Designing a nanobody against a luciferase domain-containing protein

How does a binder grip a surface where greasy and charged side chains lie side by side? That is the problem posed by this mostly helical site on a luciferase domain-containing protein from Actinomycetota. Leucines invite nonpolar cover, while the neighbouring acids and arginines are costly to bury without a partner.

The target sequence: MPEKTATANAVITAEVASWPGVEVAPHRFGGVAFMVGRRELGHLHGDRLADLPLTRALRDELLDAGRVEAHHVLPDSGWASRRIRTEDDVRDVIELLRLQYDRAMARRAS

The starting nanobody: QVQLVESGGGLVQAEGSLRLSCLVSGDIFSLSILGWYRQAPGKQREFVARIFYFDGTEYADSVRGRFTISKDNSKKTLYLQMGSLQPEDTAVYYCRLTSDGDYWGQGTQVTVSS

Co-folded model of the target and the binder:
Amino acid sequence: MPEKTATANAVITAEVASWPGVEVAPHRFGGVAFMVGRRELGHLHGDRLADLPLTRALRDELLDAGRVEAHHVLPDSGWASRRIRTEDDVRDVIELLRLQYDRAMARRAS
Amino acid sequence: QVQLVESGGGLVQAEGSLRLSCLVSGDIFSLSILGWYRQAPGKQREFVARIFYFDGTEYADSVRGRFTISKDNSKKTLYLQMGSLQPEDTAVYYCRLTSDGDYWGQGTQVTVSS
Repeated sequence: MPEKTATANAVITAEVASWPGVEVAPHRFGGVAFMVGRRELGHLHGDRLADLPLTRALRDELLDAGRVEAHHVLPDSGWASRRIRTEDDVRDVIELLRLQYDRAMARRAS
Repeated sequence: QVQLVESGGGLVQAEGSLRLSCLVSGDIFSLSILGWYRQAPGKQREFVARIFYFDGTEYADSVRGRFTISKDNSKKTLYLQMGSLQPEDTAVYYCRLTSDGDYWGQGTQVTVSS
């Protein structure tokens, strides 16, 4: 693409930060975390990796479908990782964060 | 309490069609991964199809092109449209919902006669 290609981090952050109630917090090594109240939706490590704190059941199903990988440090948890290499990966990360967002908003409404 | 109730099974001739439904009680329907599995007599339960929160779908190779999974969030209902049915599709079909945990229906029998 032309010289105006935004980074994966910038694209994801612009979209997710636009959702009502989302706060963007710093994450180590130049990353960002997306928060709704005290609940973390997920965080980015630079432009290359998204980590999401899913339920164990959701993580296992998405892992089986090839949509996420087990977290490199916490492989026996609900944490899941998605590598970001293509535009399809960017879209998929935004969709996973949207799932986390809608689940977080449903919990607050109850 | 989440409960799943399948319906729409029955006896159908080969090459026929059926539409299965799964009604879900509870508000987590739209926030979940939903799927269909089946178990033929003497065999293990096997994956048929799933639909993700974001409407992506996945199918077992044996049903790809013949079955279509869909959902209606307003009716909290998951569907499986089954076409070109063959005797090997005979099984009990189970609805599955994945969110905080795994939830399964009681199943509905599909029998395909030759």

Residues are numbered sequentially along each chain, not by an antibody scheme, and CDR1 to CDR3 are the nanobody's binding loops. Every structure and outcome here is computed, and none is measured in a laboratory. Each variant mutates the current lead, initially the starting nanobody, and is compared with it.

1. Leucine 31 to proline in CDR1, with threonine 98 to leucine in CDR3: good idea or bad idea? Prediction: bad idea; binding drops. In the lead, Leu31 rests against the target's Asp102 and Arg103, and Thr98 against its Ala57 and Leu58. The variant has no reliable modelled placement, so its contacts cannot tell us which mutation is responsible.

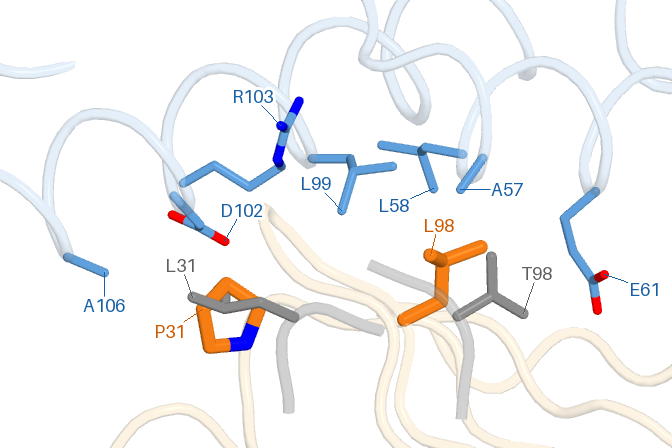
Leucine 31 to proline and threonine 98 to leucine near the target's Ala57, Leu58, Asp102 and Arg103, with old side chains gray, new ones orange and target residues blue. In every panel, a dashed line is a polar contact in that particular model; the text counts only contacts that most of the models share.

2. What is your verdict on phenylalanine 54 to tyrosine in CDR2: a help, a hindrance, or neither? Prediction: a hindrance. Phe54 lies against the target's Glu95. Tyrosine adds only a hydroxyl, yet the model no longer settles on a binding arrangement, and the contacts offer no reason why.

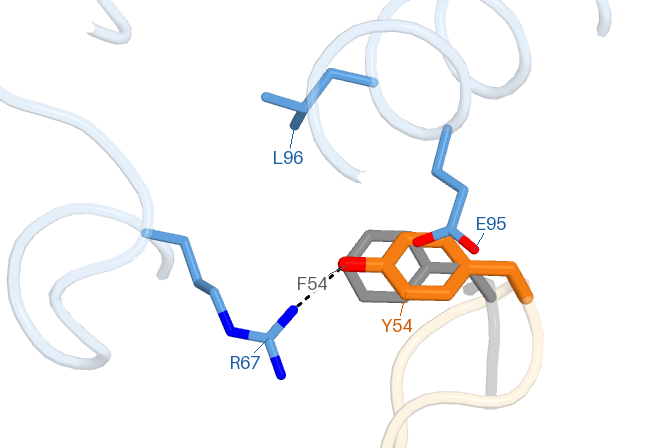
Phenylalanine 54 to tyrosine, with the target's Arg67, Glu95 and Leu96.

3. Does serine 30 to valine, with serine 32 to asparagine, favour or disfavour binding? Prediction: it disfavours binding. Neither CDR1 serine holds a steady contact with the target, but the variant cannot be docked with confidence. These positions may help shape the loop, though that is only an inference.

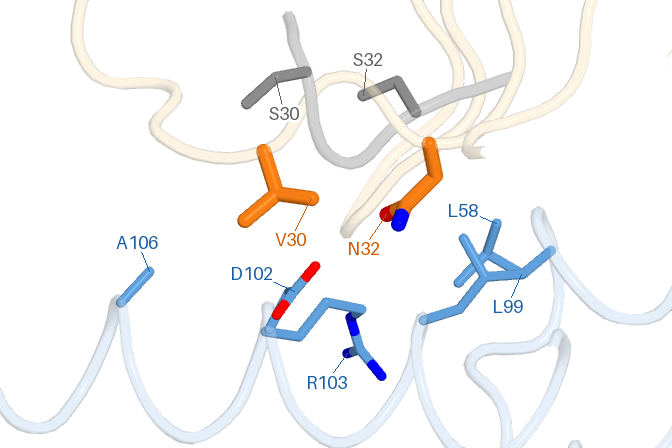
Serine 30 to valine and serine 32 to asparagine, with the target's Leu58, Leu99, Asp102 and Arg103.

4. Does glycine 56 to serine in CDR2 help or hurt? Prediction: it helps. Gly56 only grazes the target's Arg67, whereas serine hydrogen-bonds to it. The binder's Glu58 also gains a salt bridge to Arg67, and its Thr98 now meets the target's Glu61. A small hydroxyl that accepts a hydrogen bond from arginine plausibly accounts for the gain. This variant becomes the current lead.

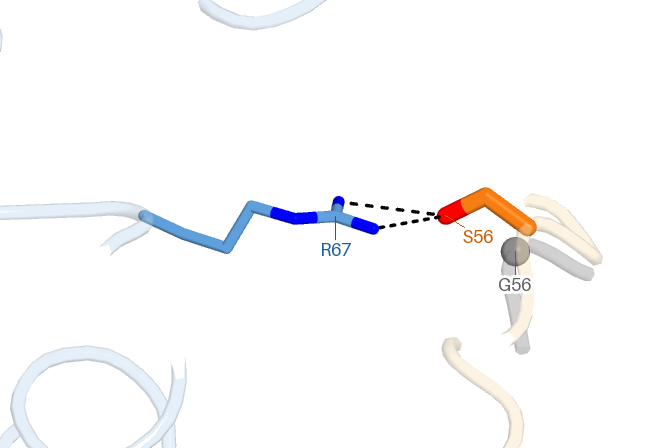
Glycine 56 to serine, with the target's Arg67.

5. True or false: isoleucine 33 to valine in CDR1 would cost the binder some of its binding. Prediction: true, and much is lost. Ile33 nestles against the target's Leu58, Glu61 and Leu62, while the valine variant finds no dependable position. Valine is just one carbon smaller, which suggests that this leucine patch needs the full reach of isoleucine.

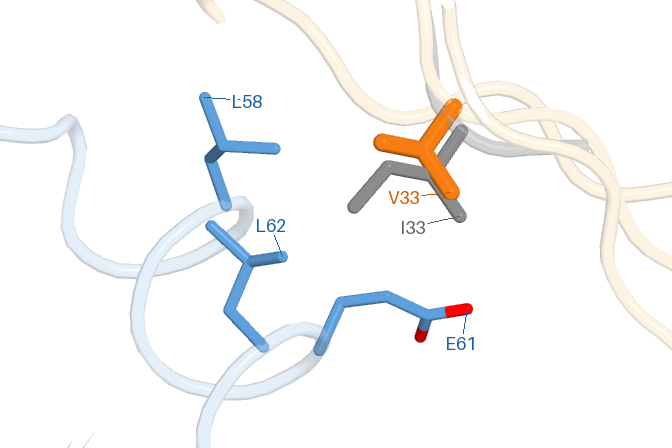
Isoleucine 33 to valine, with the target's Leu58, Glu61 and Leu62.

6. Phenylalanine 29 to arginine, with leucine 31 to proline, both in CDR1: good idea or bad? Prediction: good idea; affinity rises. Phe29 has no steady contact, and arginine merely brushes the target's Ala106 and Ser110. Pro31 keeps leucine's contacts with the target's Asp102 and Arg103 and adds Leu99. Elsewhere, the binder's Asp100 reaches the target's Thr55, while Tyr53 leaves the target's Arg98 and the binder's Glu58 loses its salt bridge. Proline may stiffen the loop, and arginine may suit an exposed spot, but neither can take sole credit. Both pass into the new lead.

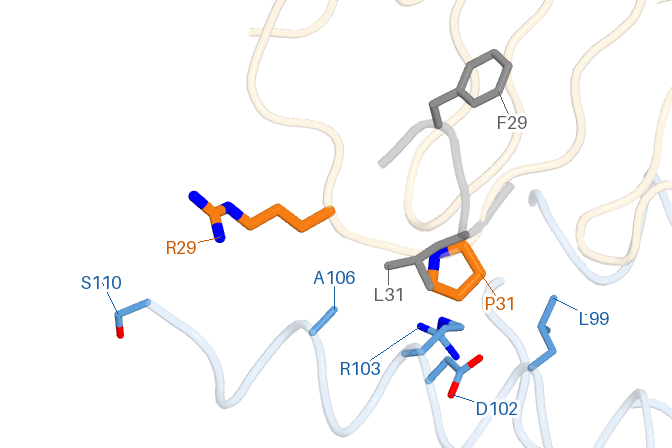
Phenylalanine 29 to arginine and leucine 31 to proline, with the target's Leu99, Asp102, Arg103, Ala106 and Ser110.

7. How would you judge tyrosine 53 to phenylalanine, with serine 56 to glycine, both in CDR2: help, hindrance, or neither? Prediction: a major hindrance. Tyr53 lies against the target's Leu99 and Asp102 and hydrogen-bonds to the latter; phenylalanine keeps only Leu99. Glycine gives up the hydrogen bond to the target's Arg67, and the binder's Phe54 shifts from the target's Arg98 toward Arg67. Each mutation strips a hydroxyl from a charged partner, so both may contribute.

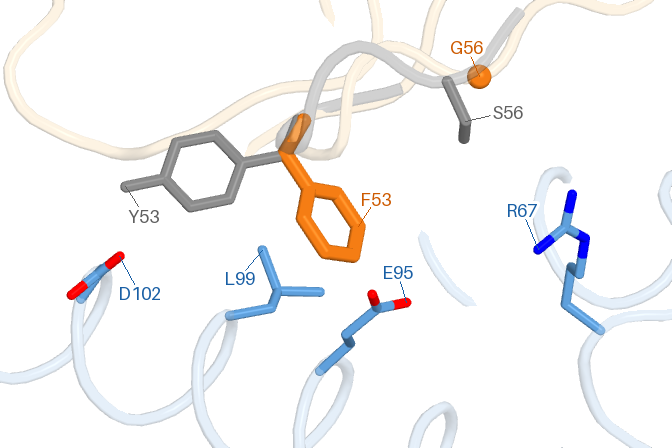
Tyrosine 53 to phenylalanine and serine 56 to glycine, with the target's Arg67, Glu95, Leu99 and Asp102.

8. Is binding favoured or disfavoured by tyrosine 53 to asparagine, with phenylalanine 54 to leucine? Prediction: it is disfavoured. Asn53 preserves the hydrogen bond to the target's Asp102 but loses the ring's packing there and on Leu99. Leu54, like phenylalanine, touches the target's Glu95 and Arg98. New polar links form to the target's Glu61, Arg67 and Glu95, while the binder's Phe52 slips off Ala65. Those links apparently cannot make up for losing the aromatic rings.

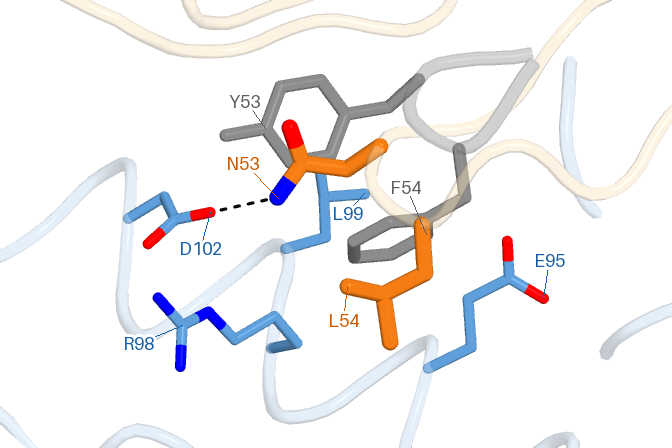
Tyrosine 53 to asparagine and phenylalanine 54 to leucine, with the target's Glu95, Arg98, Leu99 and Asp102.

9. Does aspartate 100 to tyrosine in CDR3 help or hurt? Prediction: it hurts badly. Asp100 touches the target's Thr55 and forms salt bridges with its Arg103 and Arg107. With tyrosine, no convincing complex emerges. A bulky neutral ring probably cannot replace a compact negative charge beside these arginines.

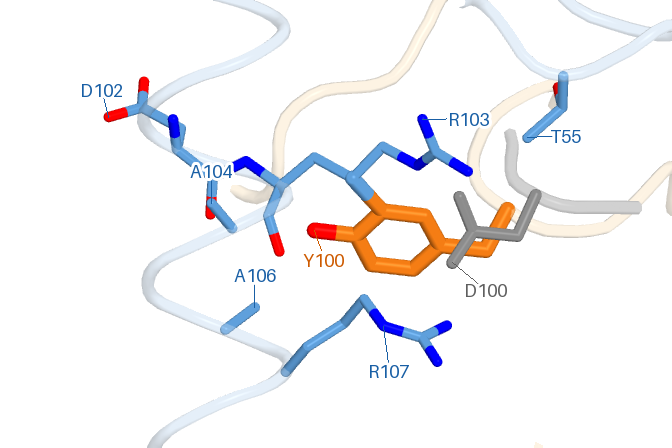
Aspartate 100 to tyrosine, with the target's Thr55, Arg103 and Arg107.

10. True or false: arginine 96 to asparagine in CDR3 would weaken binding. Prediction: true, and severely. Arg96 makes a salt bridge with the target's Glu61, and the variant's placement is uncertain. Asparagine is shorter and uncharged, so it likely leaves that acid less well compensated.

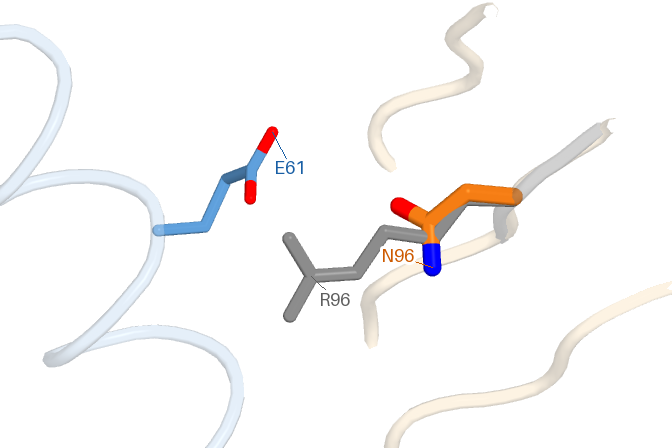
Arginine 96 to asparagine, overlaid on the current lead's pose, with the target's Glu61.

11. Tyrosine 53 to valine in CDR2, with the binder's aspartate 102 to asparagine in CDR3: good idea or bad? Prediction: bad idea; binding falls. Valine only skims the target's Glu95 and Asp102, giving up tyrosine's hydrogen bond and packing. The binder's residue 102 grazes the target's Ala57 in either form. Pro31 also loses the target's Leu99, and the binder's Asp100 loses Thr55 and Arg107. The contacts point toward position 53, though the mutations are not separated.

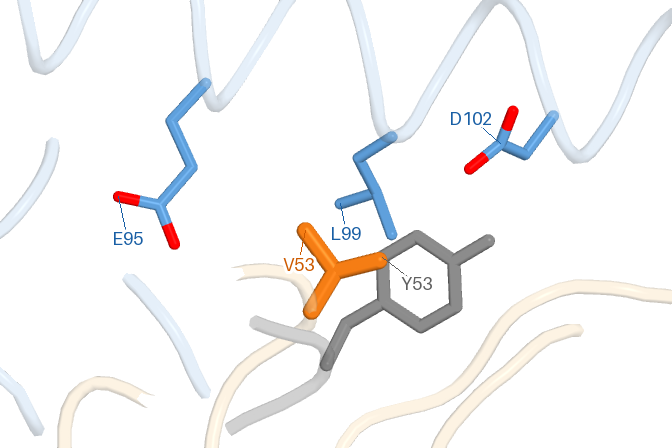
Tyrosine 53 to valine, with the target's Glu95, Leu99 and Asp102.

12. What do you make of threonine 98 to tryptophan in CDR3: help, hindrance, or neither? Prediction: a serious hindrance. The binder's Thr98 sits against the target's Ala57, Leu58 and Glu61, and with tryptophan the model finds no trustworthy fit. The large ring system is probably too much for a spot so close to the helix.

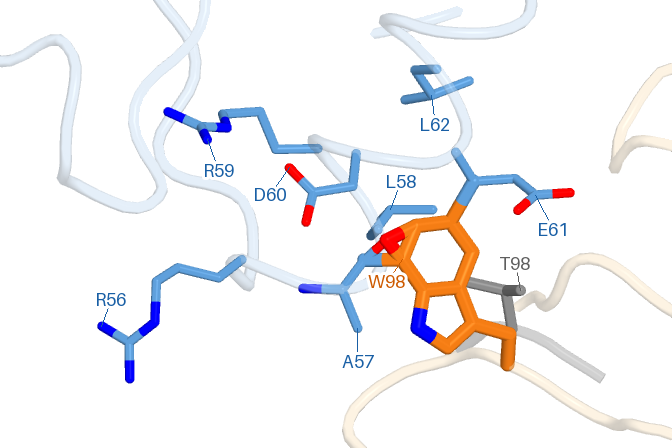
Threonine 98 to tryptophan, with target residues including Ala57, Leu58 and Glu61.

13. Does changing the binder's glutamate 58 to asparagine in CDR2 favour or disfavour binding? Prediction: it favours binding. Both side chains rest on the target's Ala65, and the only other difference is that the binder's Asp100 leaves Thr55, so contacts do not explain the gain. Glu58 already lacks its salt bridge in the lead, and shedding an unpaired charge near the target's Asp64 may help. This variant becomes the current lead.

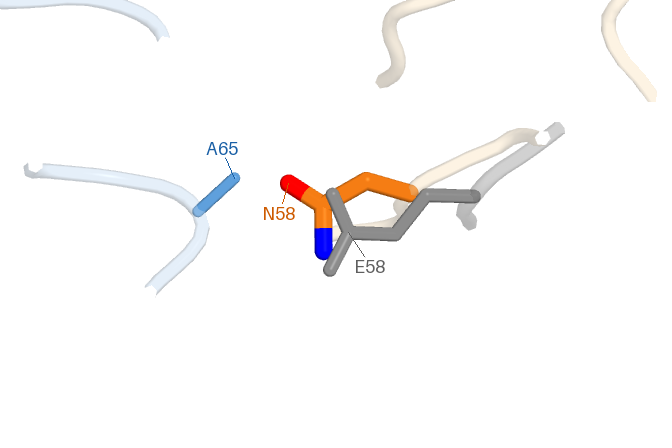
Glutamate 58 to asparagine, with the target's Ala65.

14. Does threonine 98 to leucine, on its own, help or hurt? Prediction: it hurts a great deal. Leucine touches the same target residues as threonine: Ala57, Leu58 and Glu61. However, the binder's Ser99 loses its backbone hydrogen bond to the target's Thr55, and the binder's Asp102 leaves Ala57. Extra bulk seems to lever CDR3 away, which fits the tryptophan result and may explain the first variant.

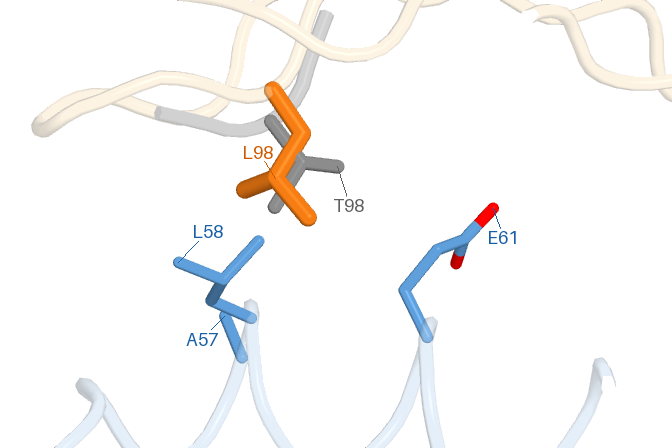
Threonine 98 to leucine, with the target's Ala57, Leu58 and Glu61.

15. True or false: tyrosine 53 to phenylalanine, with asparagine 58 to aspartate, would cost some binding. Prediction: true; binding is lost. Phe53 again keeps the target's Leu99 but loses Asp102. The binder's Asp58 makes only glancing contact with Ala65, where asparagine sits snugly, and Phe54 leaves the target's Arg98. The missing hydroxyl, the restored negative charge, or both could be responsible.

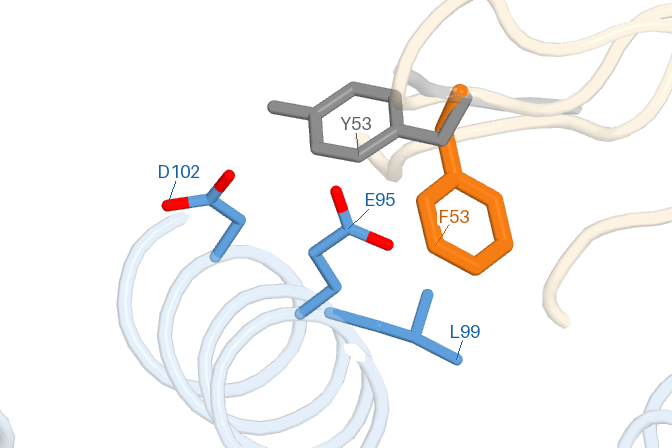
Tyrosine 53 to phenylalanine, with the target's Glu95, Leu99 and Asp102.

16. Phenylalanine 54 to tyrosine, now in the current lead: good idea or bad? Prediction: neither, really; binding holds steady. Tyr54 keeps the target's Glu95 and Arg98, adds Leu99, and hydrogen-bonds to Asp102 and to the backbone of Arg98 and Leu99. Meanwhile, Tyr53 loses its hold on the target's Asp102, so the tyrosines appear to trade roles. The same mutation sets back the starting nanobody, suggesting that its effect depends on context. The lead keeps Phe54.

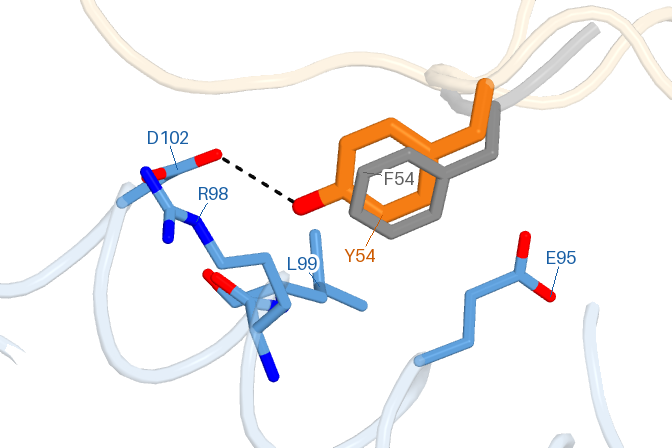
Phenylalanine 54 to tyrosine, with the target's Glu95, Arg98, Leu99 and Asp102.

The best design overall is variant 13, carrying phenylalanine 29 to arginine, leucine 31 to proline, glycine 56 to serine and glutamate 58 to asparagine. It is predicted to bind far better than the start, with moderate confidence in its modelled interface.

Its sequence: QVQLVESGGGLVQAEGSLRLSCLVSGDIRSPSILGWYRQAPGKQREFVARIFYFDSTNYADSVRGRFTISKDNSKKTLYLQMGSLQPEDTAVYYCRLTSDGDYWGQGTQVTVSS

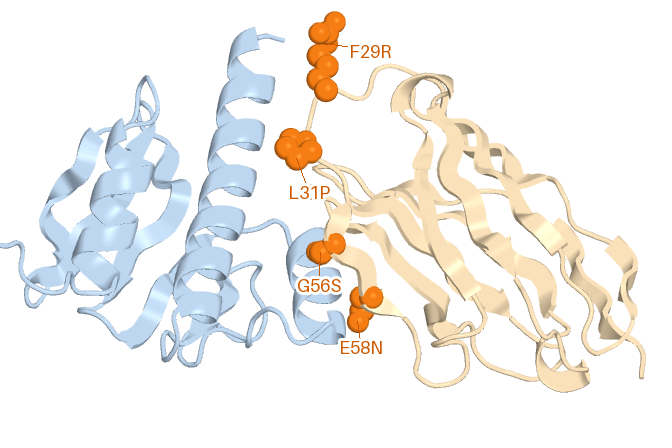
The whole final complex, with the target pale blue, the binder pale orange and side chains that differ from the start as orange spheres.

So what does this target want? The predictions favour nonpolar cover for its leucines: the binder's Ile33 on Leu58, Phe52 on Leu62, and Tyr53 and Pro31 on Leu99, with proline succeeding alongside Arg29. They also favour partners for its charges. The binder's Arg96 and Arg50 pair with the target's Glu61, which also hydrogen-bonds to framework Tyr37, although positions 37, 50 and 52 are untested. The binder's Asp100 meets Arg103 and Arg107, while the hydroxyls of Ser56 and Tyr53 serve the target's Arg67 and Asp102.

On the binder, the predictions further favour an aromatic ring at 54, neutral asparagine at 58 and a small threonine at 98. They argue against shortening Ile33, removing the charge at 96 or 100, dropping Tyr53's ring or hydroxyl, and adding bulk at 98, where CDR3 seems to need a close approach to the target.